Substitutions in a minibinder against an RNase H family protein from Acetatifactor

Target sequence: MTVEIYIGSTLRGSAKGIGKGMYIMRARLADGRVHERMAAVEMDGATESRLALYCLRDSLARFQYSCDVRVHTECTYVAAAINSRWPEAWRENGWTTGRRSKVKDSGLWRDILWHLEDTGHTLQAVAGKHEFSFWMRANLPRLYAPRDIFGEVAGEALNPVGDRIGGHPEMCRHGED

Starting binder sequence: GIELKKEGDLYAIILKEDGEEHVLAKLTDYDTAARIFANLARFVEENPDMSYNDAFQEVIEKHFDEVAEEEANQ

In silico complex, binder last:
């Protein structure tokens, strides 16, 4: 089963600041039903890539069953890393790059790899604008997003806007909790 | 070698080595894909001892920072 994860954020590039990230998960069940879920987070000390990775980790933690996952993000760094399998190589090198520099956000990458391997997901990425990019850019600054203290999502609080996007919730609940 | 290929509505940067294909990136925007592809091709030509995967890391890190700076100046 293929699940699409669409990510957006309020930050661009590597400069740190206060920012929001969000994702929409969409799964098409074998019987043709569509299941959608969304969540948002606000984070201090964030970058574009950190917000994208946080959203990816949180979304992957929602699955109970092995899926073929496609992630859509404007963050070219995250998308390239996924498709080129840089995190797997970094882990083998003690979370250092080929230049022996420490990998930024290695904790998030480690958790992402753990979720993929624990549940047996496949993961691929598409870089660039996606069908929700415009909507997320226009609306994410105004959405309620739980504050992430010290880089963690405050509990499992989710943005209630997810009920307005549609889809059947049962697939995500089968893959979560 | 590397190839820029249209696959449906996406643009893929593909590495072909030893009879195998590896997708390095899939992008929705042609101009972005073409920019990354050209930078990768030039970087590899200038650094022939570097693997394509390591070269791609260098190219993407630079691209990511350049795009963010360009958008901030618009």
């Amino acid at each position: 089963m293929t699940v699409e994860i669409y990510i957006g954020s309020t930050l661009r590039g590597s400069a740190k600041g206060i920012g929001k990230g969000m994702y929409i998960m969409r799964a098409r069940l074998a019987d043709g039903r569509v299941h959608e879920r969304m969540a948002a987070v606000e984070m201090d000390g964030a970058t574009e890539s950190r917000l994208a990775l946080y959203c990816l980790r949180d979304s992957l933690a929602r699955f109970q069953y092995s899926c073929d996952v496609r992630v859509h993000t404007e963050c070219t760094y995250v998308a390239a890393a996924i498709n080129s399998r840089w995190p797997e190589a970094w882990r083998e090198n003690g979370w250092t790059t080929g230049r022996r520099s420490k990998v930024k956000d290695s904790g998030l990458w480690r958790d992402i790899l753990w979720h993929l391997e624990d549940t047996g997901h496949t993961l691929q990425a598409v870089a660039g604008k996606h069908e929700f990019s415009f909507w997320m850019r226009a609306n994410l600054p105004r959405l309620y997003a739980p504050r992430d203290i010290f880089g963690e999502v405050a509990g499992e609080a989710l943005n209630p806007v997810g009920d307005r996007i549609g889809g059947h919730p049962e697939m995500c609940r089968h893959g979560e909790d | 070698g590397i190839e820029l290929k249209k696959e449906g509505d996406l643009y893929a940067i593909i590495l072909k080595e030893d009879g195998e294909e590896h997708v390095l990136a899939k992008l929705t925007d042609y101009d972005t894909a073409a920019r990354i592809f050209a930078n990768l091709a030039r970087f590899v030509e200038e650094n022939p001892d570097m693997s394509y995967n390591d070269a791609f890391q260098e190219v993407i890190e630079k691209h990511f920072d350049e795009v963010a700076e360009e958008e901030a100046n618009q």

All structures and binding outcomes described here come from computation, and none has been measured.

1. Q: Binder Thr28, in a loop, hydrogen-bonds to the backbone of target Ala127 and Lys129, while Glu71, in helix 2, forms a salt bridge with target Arg12. How do T28E and E71D compare with the starting design, the first reference?

A: Predicted affinity decreases sharply. Glu28 keeps the Ala127 bond and touches target Val126 but loses the Lys129 bond, while Asp71 retains its salt bridge. The lost bond may matter, but neither substitution is tested alone.

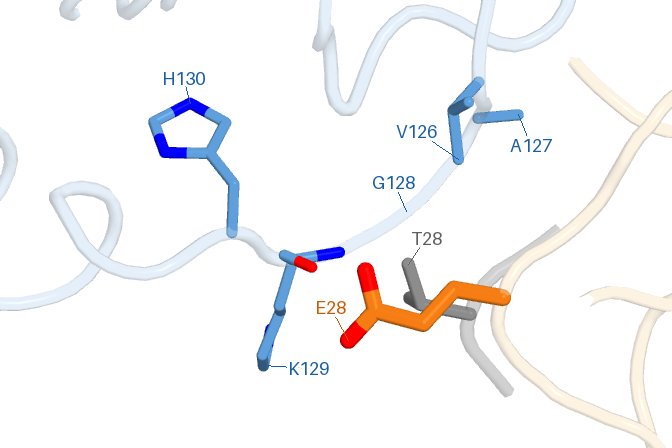
T28E beside target Val126 to His130, with the old side chain gray, the new one orange and target residues blue. Only one of the repeated predictions is pictured each time, with dashes for its possible hydrogen bonds; the text goes by what most predictions agree on, which may be fewer bonds.

2. Q: Binder Lys62, in helix 2, makes no lasting contact with the target. What does K62G do?

A: It is expected to hurt. Gly62 makes no lasting contact either, so the interface offers no explanation. Glycine's flexibility may destabilize the helix.

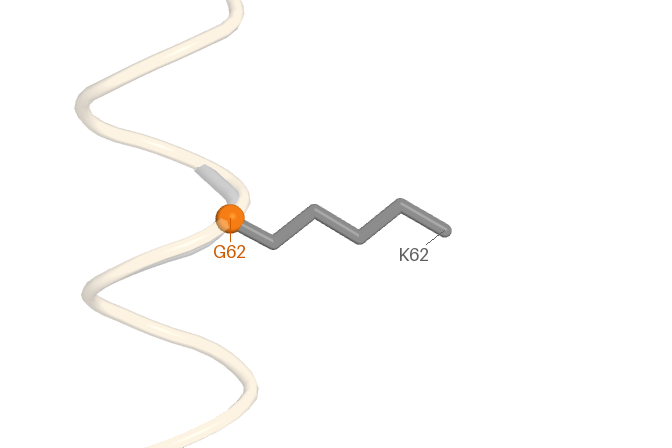
K62G, with no target residue near enough to draw.

3. Q: In binder helix 2, Glu58 pairs with target Arg99, and Phe64 rests against target Gly13, Glu48, Cys75 and Tyr77. What follows from E58R with F64P?

A: The pair is predicted to be highly damaging, and the binder can no longer be placed reliably. Charge repulsion from Arg99 and a proline-distorted helix are both plausible causes.

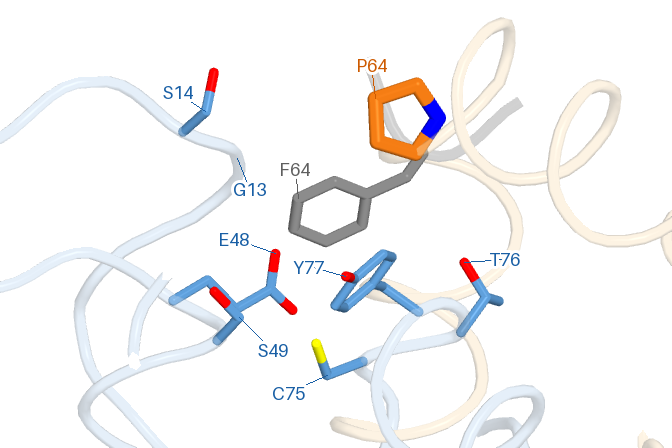
F64P overlaid on the reference pose, near target Gly13, Glu48, Cys75 and Tyr77.

4. Q: Binder Asn53, in helix 2, hydrogen-bonds to target Trp86. Does N53Q change anything?

A: It is predicted to be neutral. Gln53 makes the same bond, suggesting that either amide can reach. The starting design remains the reference.

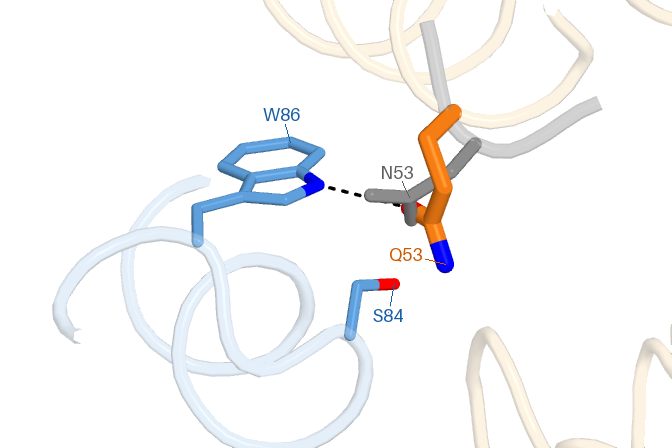
N53Q beside target Ser84 and Trp86.

5. Q: Binder Ile60, in helix 2, nestles against target Tyr77, Ala80 and Trp86. How does I60F fare?

A: Predicted affinity falls steeply, and no dependable binding arrangement emerges. Phenylalanine is also hydrophobic, but its rigid ring is probably too large for the space among these residues.

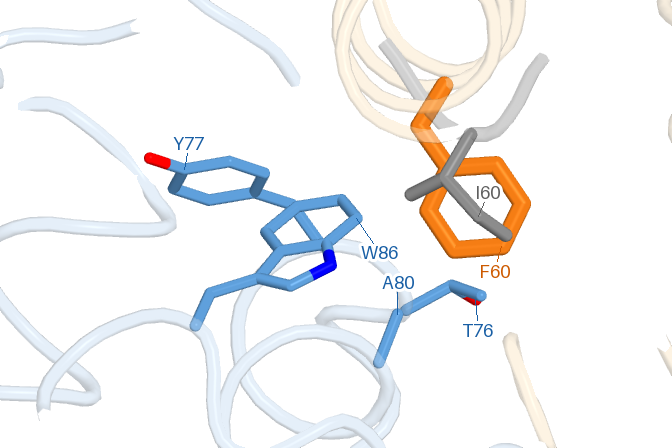
I60F among target Thr76, Tyr77, Ala80 and Trp86.

6. Q: Binder Leu24, in strand 3, hydrogen-bonds through its backbone to target Ser84. What is the effect of L24Q?

A: It is predicted to be tolerated, without a gain. Gln24 keeps that bond and adds another, plus some packing, with Ser84. Binder His63 loses contact with target Thr76, which may offset the additions.

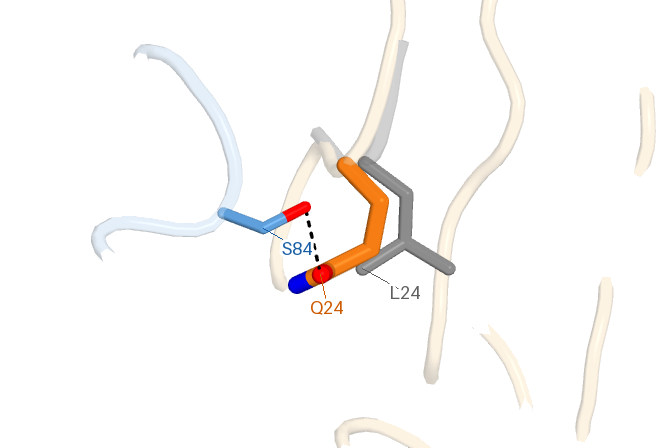
L24Q beside target Ser84.

7. Q: Binder Phe64 lies against target Gly13, Glu48, Cys75 and Tyr77. What happens with F64M?

A: Predicted affinity increases, and this design becomes the reference. Met64 touches target Thr76 and Tyr77, and binder Glu58 gains packing against target Arg99, although binder His63 and Asp65 lose contacts. A flexible hydrophobic chain may fit this surface more easily than a ring.

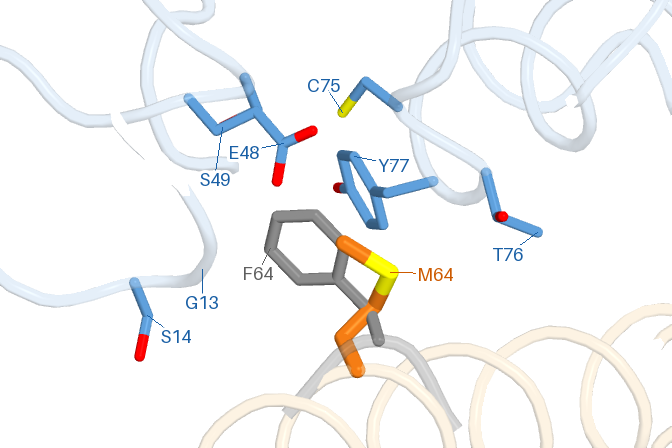
F64M near target Gly13, Glu48, Cys75, Thr76 and Tyr77.

8. Q: Binder Val23, in strand 3, grazes target Asn83 and Ser84, and Asn53 hydrogen-bonds to target Trp86. What comes of V23F with N53K?

A: Together they are predicted to be strongly deleterious. Phe23 still only grazes the target, Lys53 has no stable partner, and binder Gln57 loses target Trp90. Lysine may suit this aromatic patch poorly, though Phe23 could share the blame.

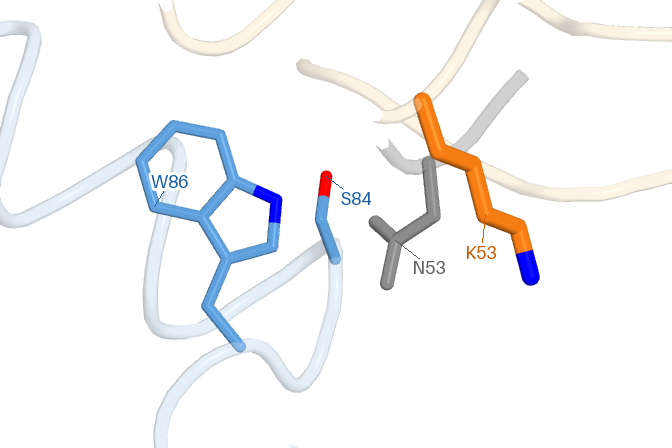
N53K beside target Ser84 and Trp86.

9. Q: Binder Ala25, in strand 3, only brushes target Asn83. What does A25T do?

A: It is expected to help, and it joins Met64 in the new reference. Thr25 sits against target Ala80, probably filling space that alanine leaves empty. Binder His63 regains target Thr76 and Met64 reaches target Glu48 and Cys75, while binder Gln57 loses a hydrogen bond to target Trp90.

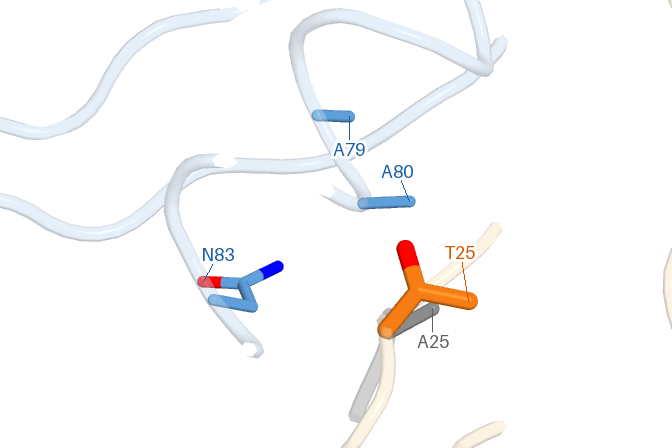
A25T near target Ala79, Ala80 and Asn83.

10. Q: Binder Leu10, in strand 2, leans on target Val126. How does L10H compare?

A: It is predicted to be harmless but no better, so Leu10 stays. His10 still touches Val126, as binder Lys26 now does too. This contact apparently does not require an aliphatic side chain.

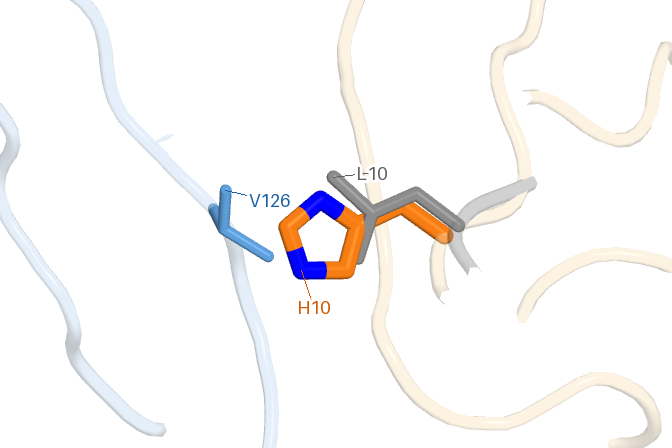
L10H beside target Val126.

11. Q: Binder Leu27, in strand 3, touches target Ala127, and Glu61, in helix 2, touches target Tyr77. What results from L27K with E61Q?

A: The combination is expected to hurt badly, and the binder's position becomes uncertain. Putting a charge in place of leucine may disrupt hydrophobic packing, but the effect of Gln61 cannot be separated out.

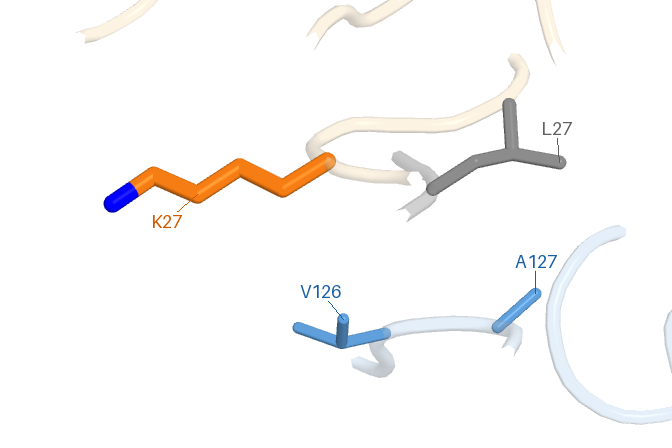
L27K overlaid on the reference pose, near target Val126 and Ala127.

12. Q: Binder Glu58 lies along target Arg99 and forms a salt bridge with it. What is the effect of E58P?

A: It is predicted to be harmful. Pro58 holds no lasting contact with the target. Both the missing charge pair and proline's disruption of helical hydrogen bonding could contribute.

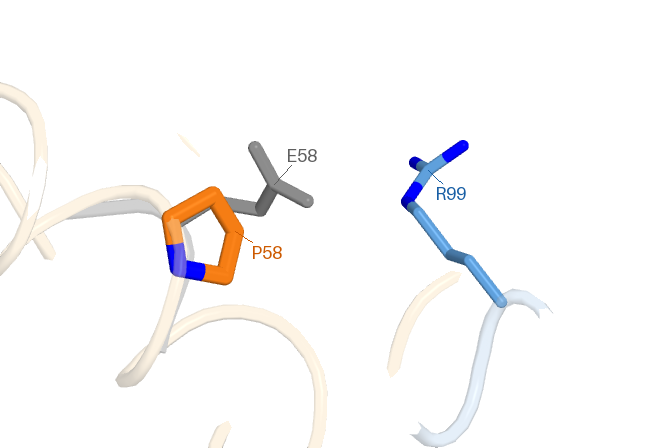
E58P beside target Arg99.

13. Q: Binder Thr28 shares a backbone hydrogen bond with target Ala127, and Asp65, in helix 2, hydrogen-bonds to target Ser14. How do T28F and D65L fare together?

A: Predicted affinity drops greatly, with no trustworthy placement of the binder. Leucine's side chain cannot hydrogen-bond, and phenylalanine may crowd the loop. Either could be responsible.

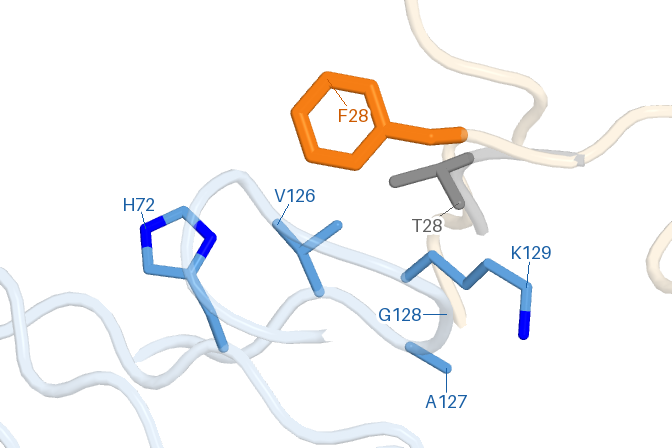
T28F overlaid on the reference pose, near target His72 and Val126 to Lys129.

14. Q: Binder Lys26, in strand 3, pairs backbone to backbone with target Ala127, and Asn53 hydrogen-bonds to target Trp86. What follows from K26Y with N53M?

A: The pair is predicted to be advantageous, and both enter the reference. Tyr26 keeps the backbone bond and covers target Gln124 and Val126, while Met53 trades its hydrogen bond for packing against target Ser84 and Trp86. Binder Thr25 and Met64 gain hydrogen bonds to target Asn83 and Ser14, respectively, as a few other contacts lapse. Burying more nonpolar surface may explain the gain, but neither substitution can be credited alone.

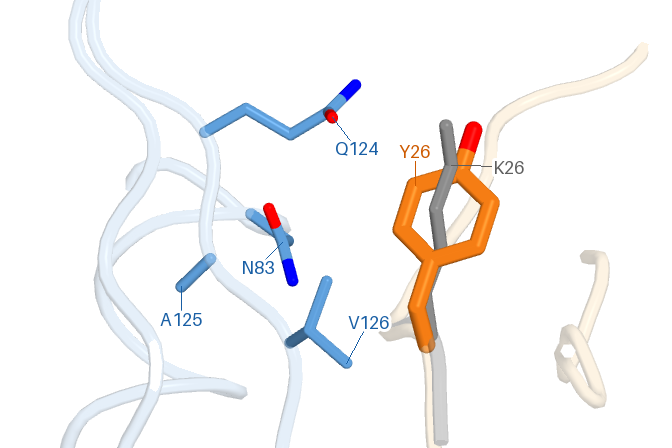
K26Y near target Asn83, Gln124, Ala125 and Val126.

15. Q: Binder Gln57, in helix 2, rests against target Trp86 and Trp90. What does Q57W do?

A: It is predicted to be severely damaging. Trp57 keeps both partners and also reaches target Tyr77 and Arg99, but binder Glu61 loses Tyr77, and binder Met64 loses target Gly13 and Ser14. The bulky ring may nudge the helix out of place despite touching more of the target.

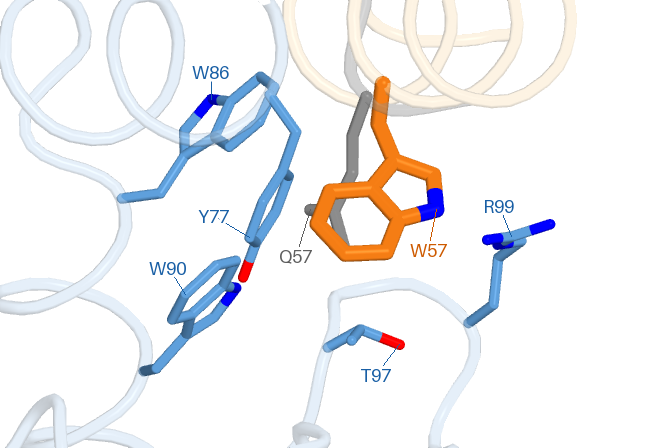
Q57W among target Tyr77, Trp86, Trp90, Thr97 and Arg99.

16. Q: Binder Glu71 touches target Arg12 and forms a salt bridge with target Arg137. How does E71W compare?

A: Predicted affinity is essentially unchanged, and Glu71 stays. Trp71 keeps the Arg12 contact without the salt bridge. That charge pair may contribute little, or a ring against arginine may compensate.

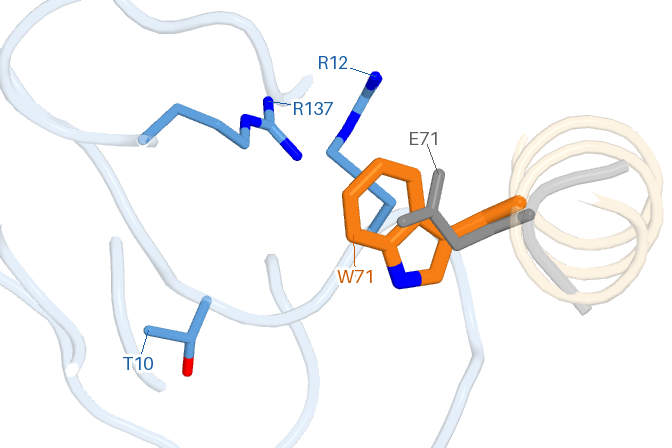
E71W near target Thr10, Arg12 and Arg137.

17. Q: The backbone of binder Leu24 hydrogen-bonds to target Ser84. What happens with L24V?

A: It is predicted to be deleterious. Val24 keeps the bond and presses against Ser84, but neighbouring Thr25 loses its bond to target Asn83. Since glutamine is tolerated here in an earlier reference, valine's shortness or its branching near the backbone may be the problem.

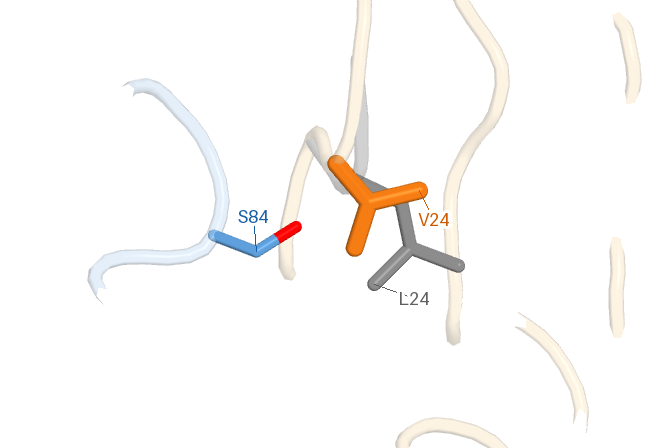
L24V beside target Ser84.

18. Q: Binder Leu27 sits against target Ala127. What is the effect of L27I?

A: It is predicted to be neutral, and the reference stands. Ile27 only skims Ala127, and binder Thr25 again loses its bond to target Asn83. That bond alone is therefore unlikely to explain the L24V result. Isoleucine probably preserves enough hydrophobic bulk here.

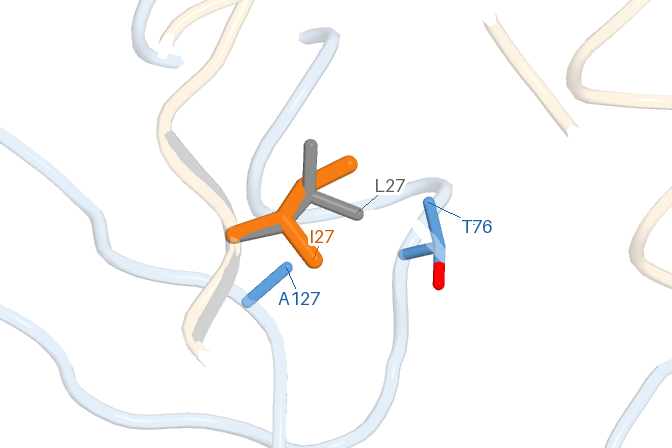
L27I near target Thr76 and Ala127.

The best overall is design 14, which carries A25T, K26Y, N53M and F64M. It is predicted to bind far better than the starting design, and its interface is modelled with confidence.

Final binder sequence: GIELKKEGDLYAIILKEDGEEHVLTYLTDYDTAARIFANLARFVEENPDMSYMDAFQEVIEKHMDEVAEEEANQ

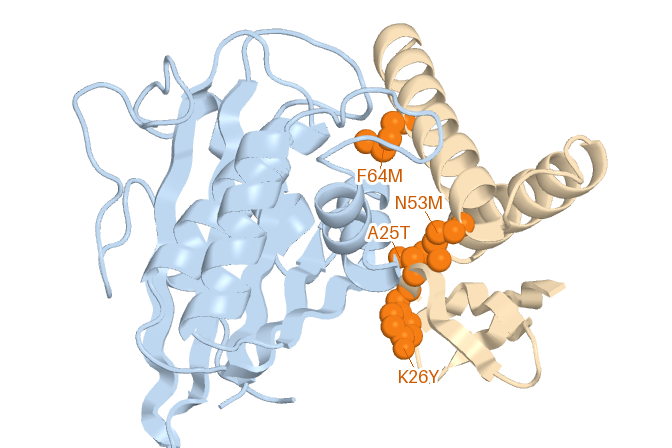
The final complex, with the target pale blue, the binder pale orange and side chains that differ from the start as orange spheres.

For this target, the predictions favor a binder that combines strand pairing with a closely fitted helix. On the strand side, the backbones of binder residues 26 and 28 bond to target Ala127. Threonine suits position 25 beside target Ala80, and position 27 accepts leucine or isoleucine. Tyr26, over target Gln124 and Val126, is favored together with Met53 against target Trp86.

In the helix, binder Phe56 and Ile60 cover target Ala80 and Trp86, with Ile60 and flexible Met64 meeting target Tyr77. The predictions favor keeping medium-sized Gln57 beside the target's tryptophans. Binder Thr28 and Asp65, the partner of target Ser14, also seem worth retaining, although they are changed only in paired substitutions. Positions 10 and 71 appear more permissive.

The predictions argue against larger aromatic rings at 57 and 60, valine at 24, and proline or glycine at the helix positions tried. Lysine at 27 or 53 is suspect, though seen only alongside another change. Throughout, fit appears to matter more than simply adding contacts.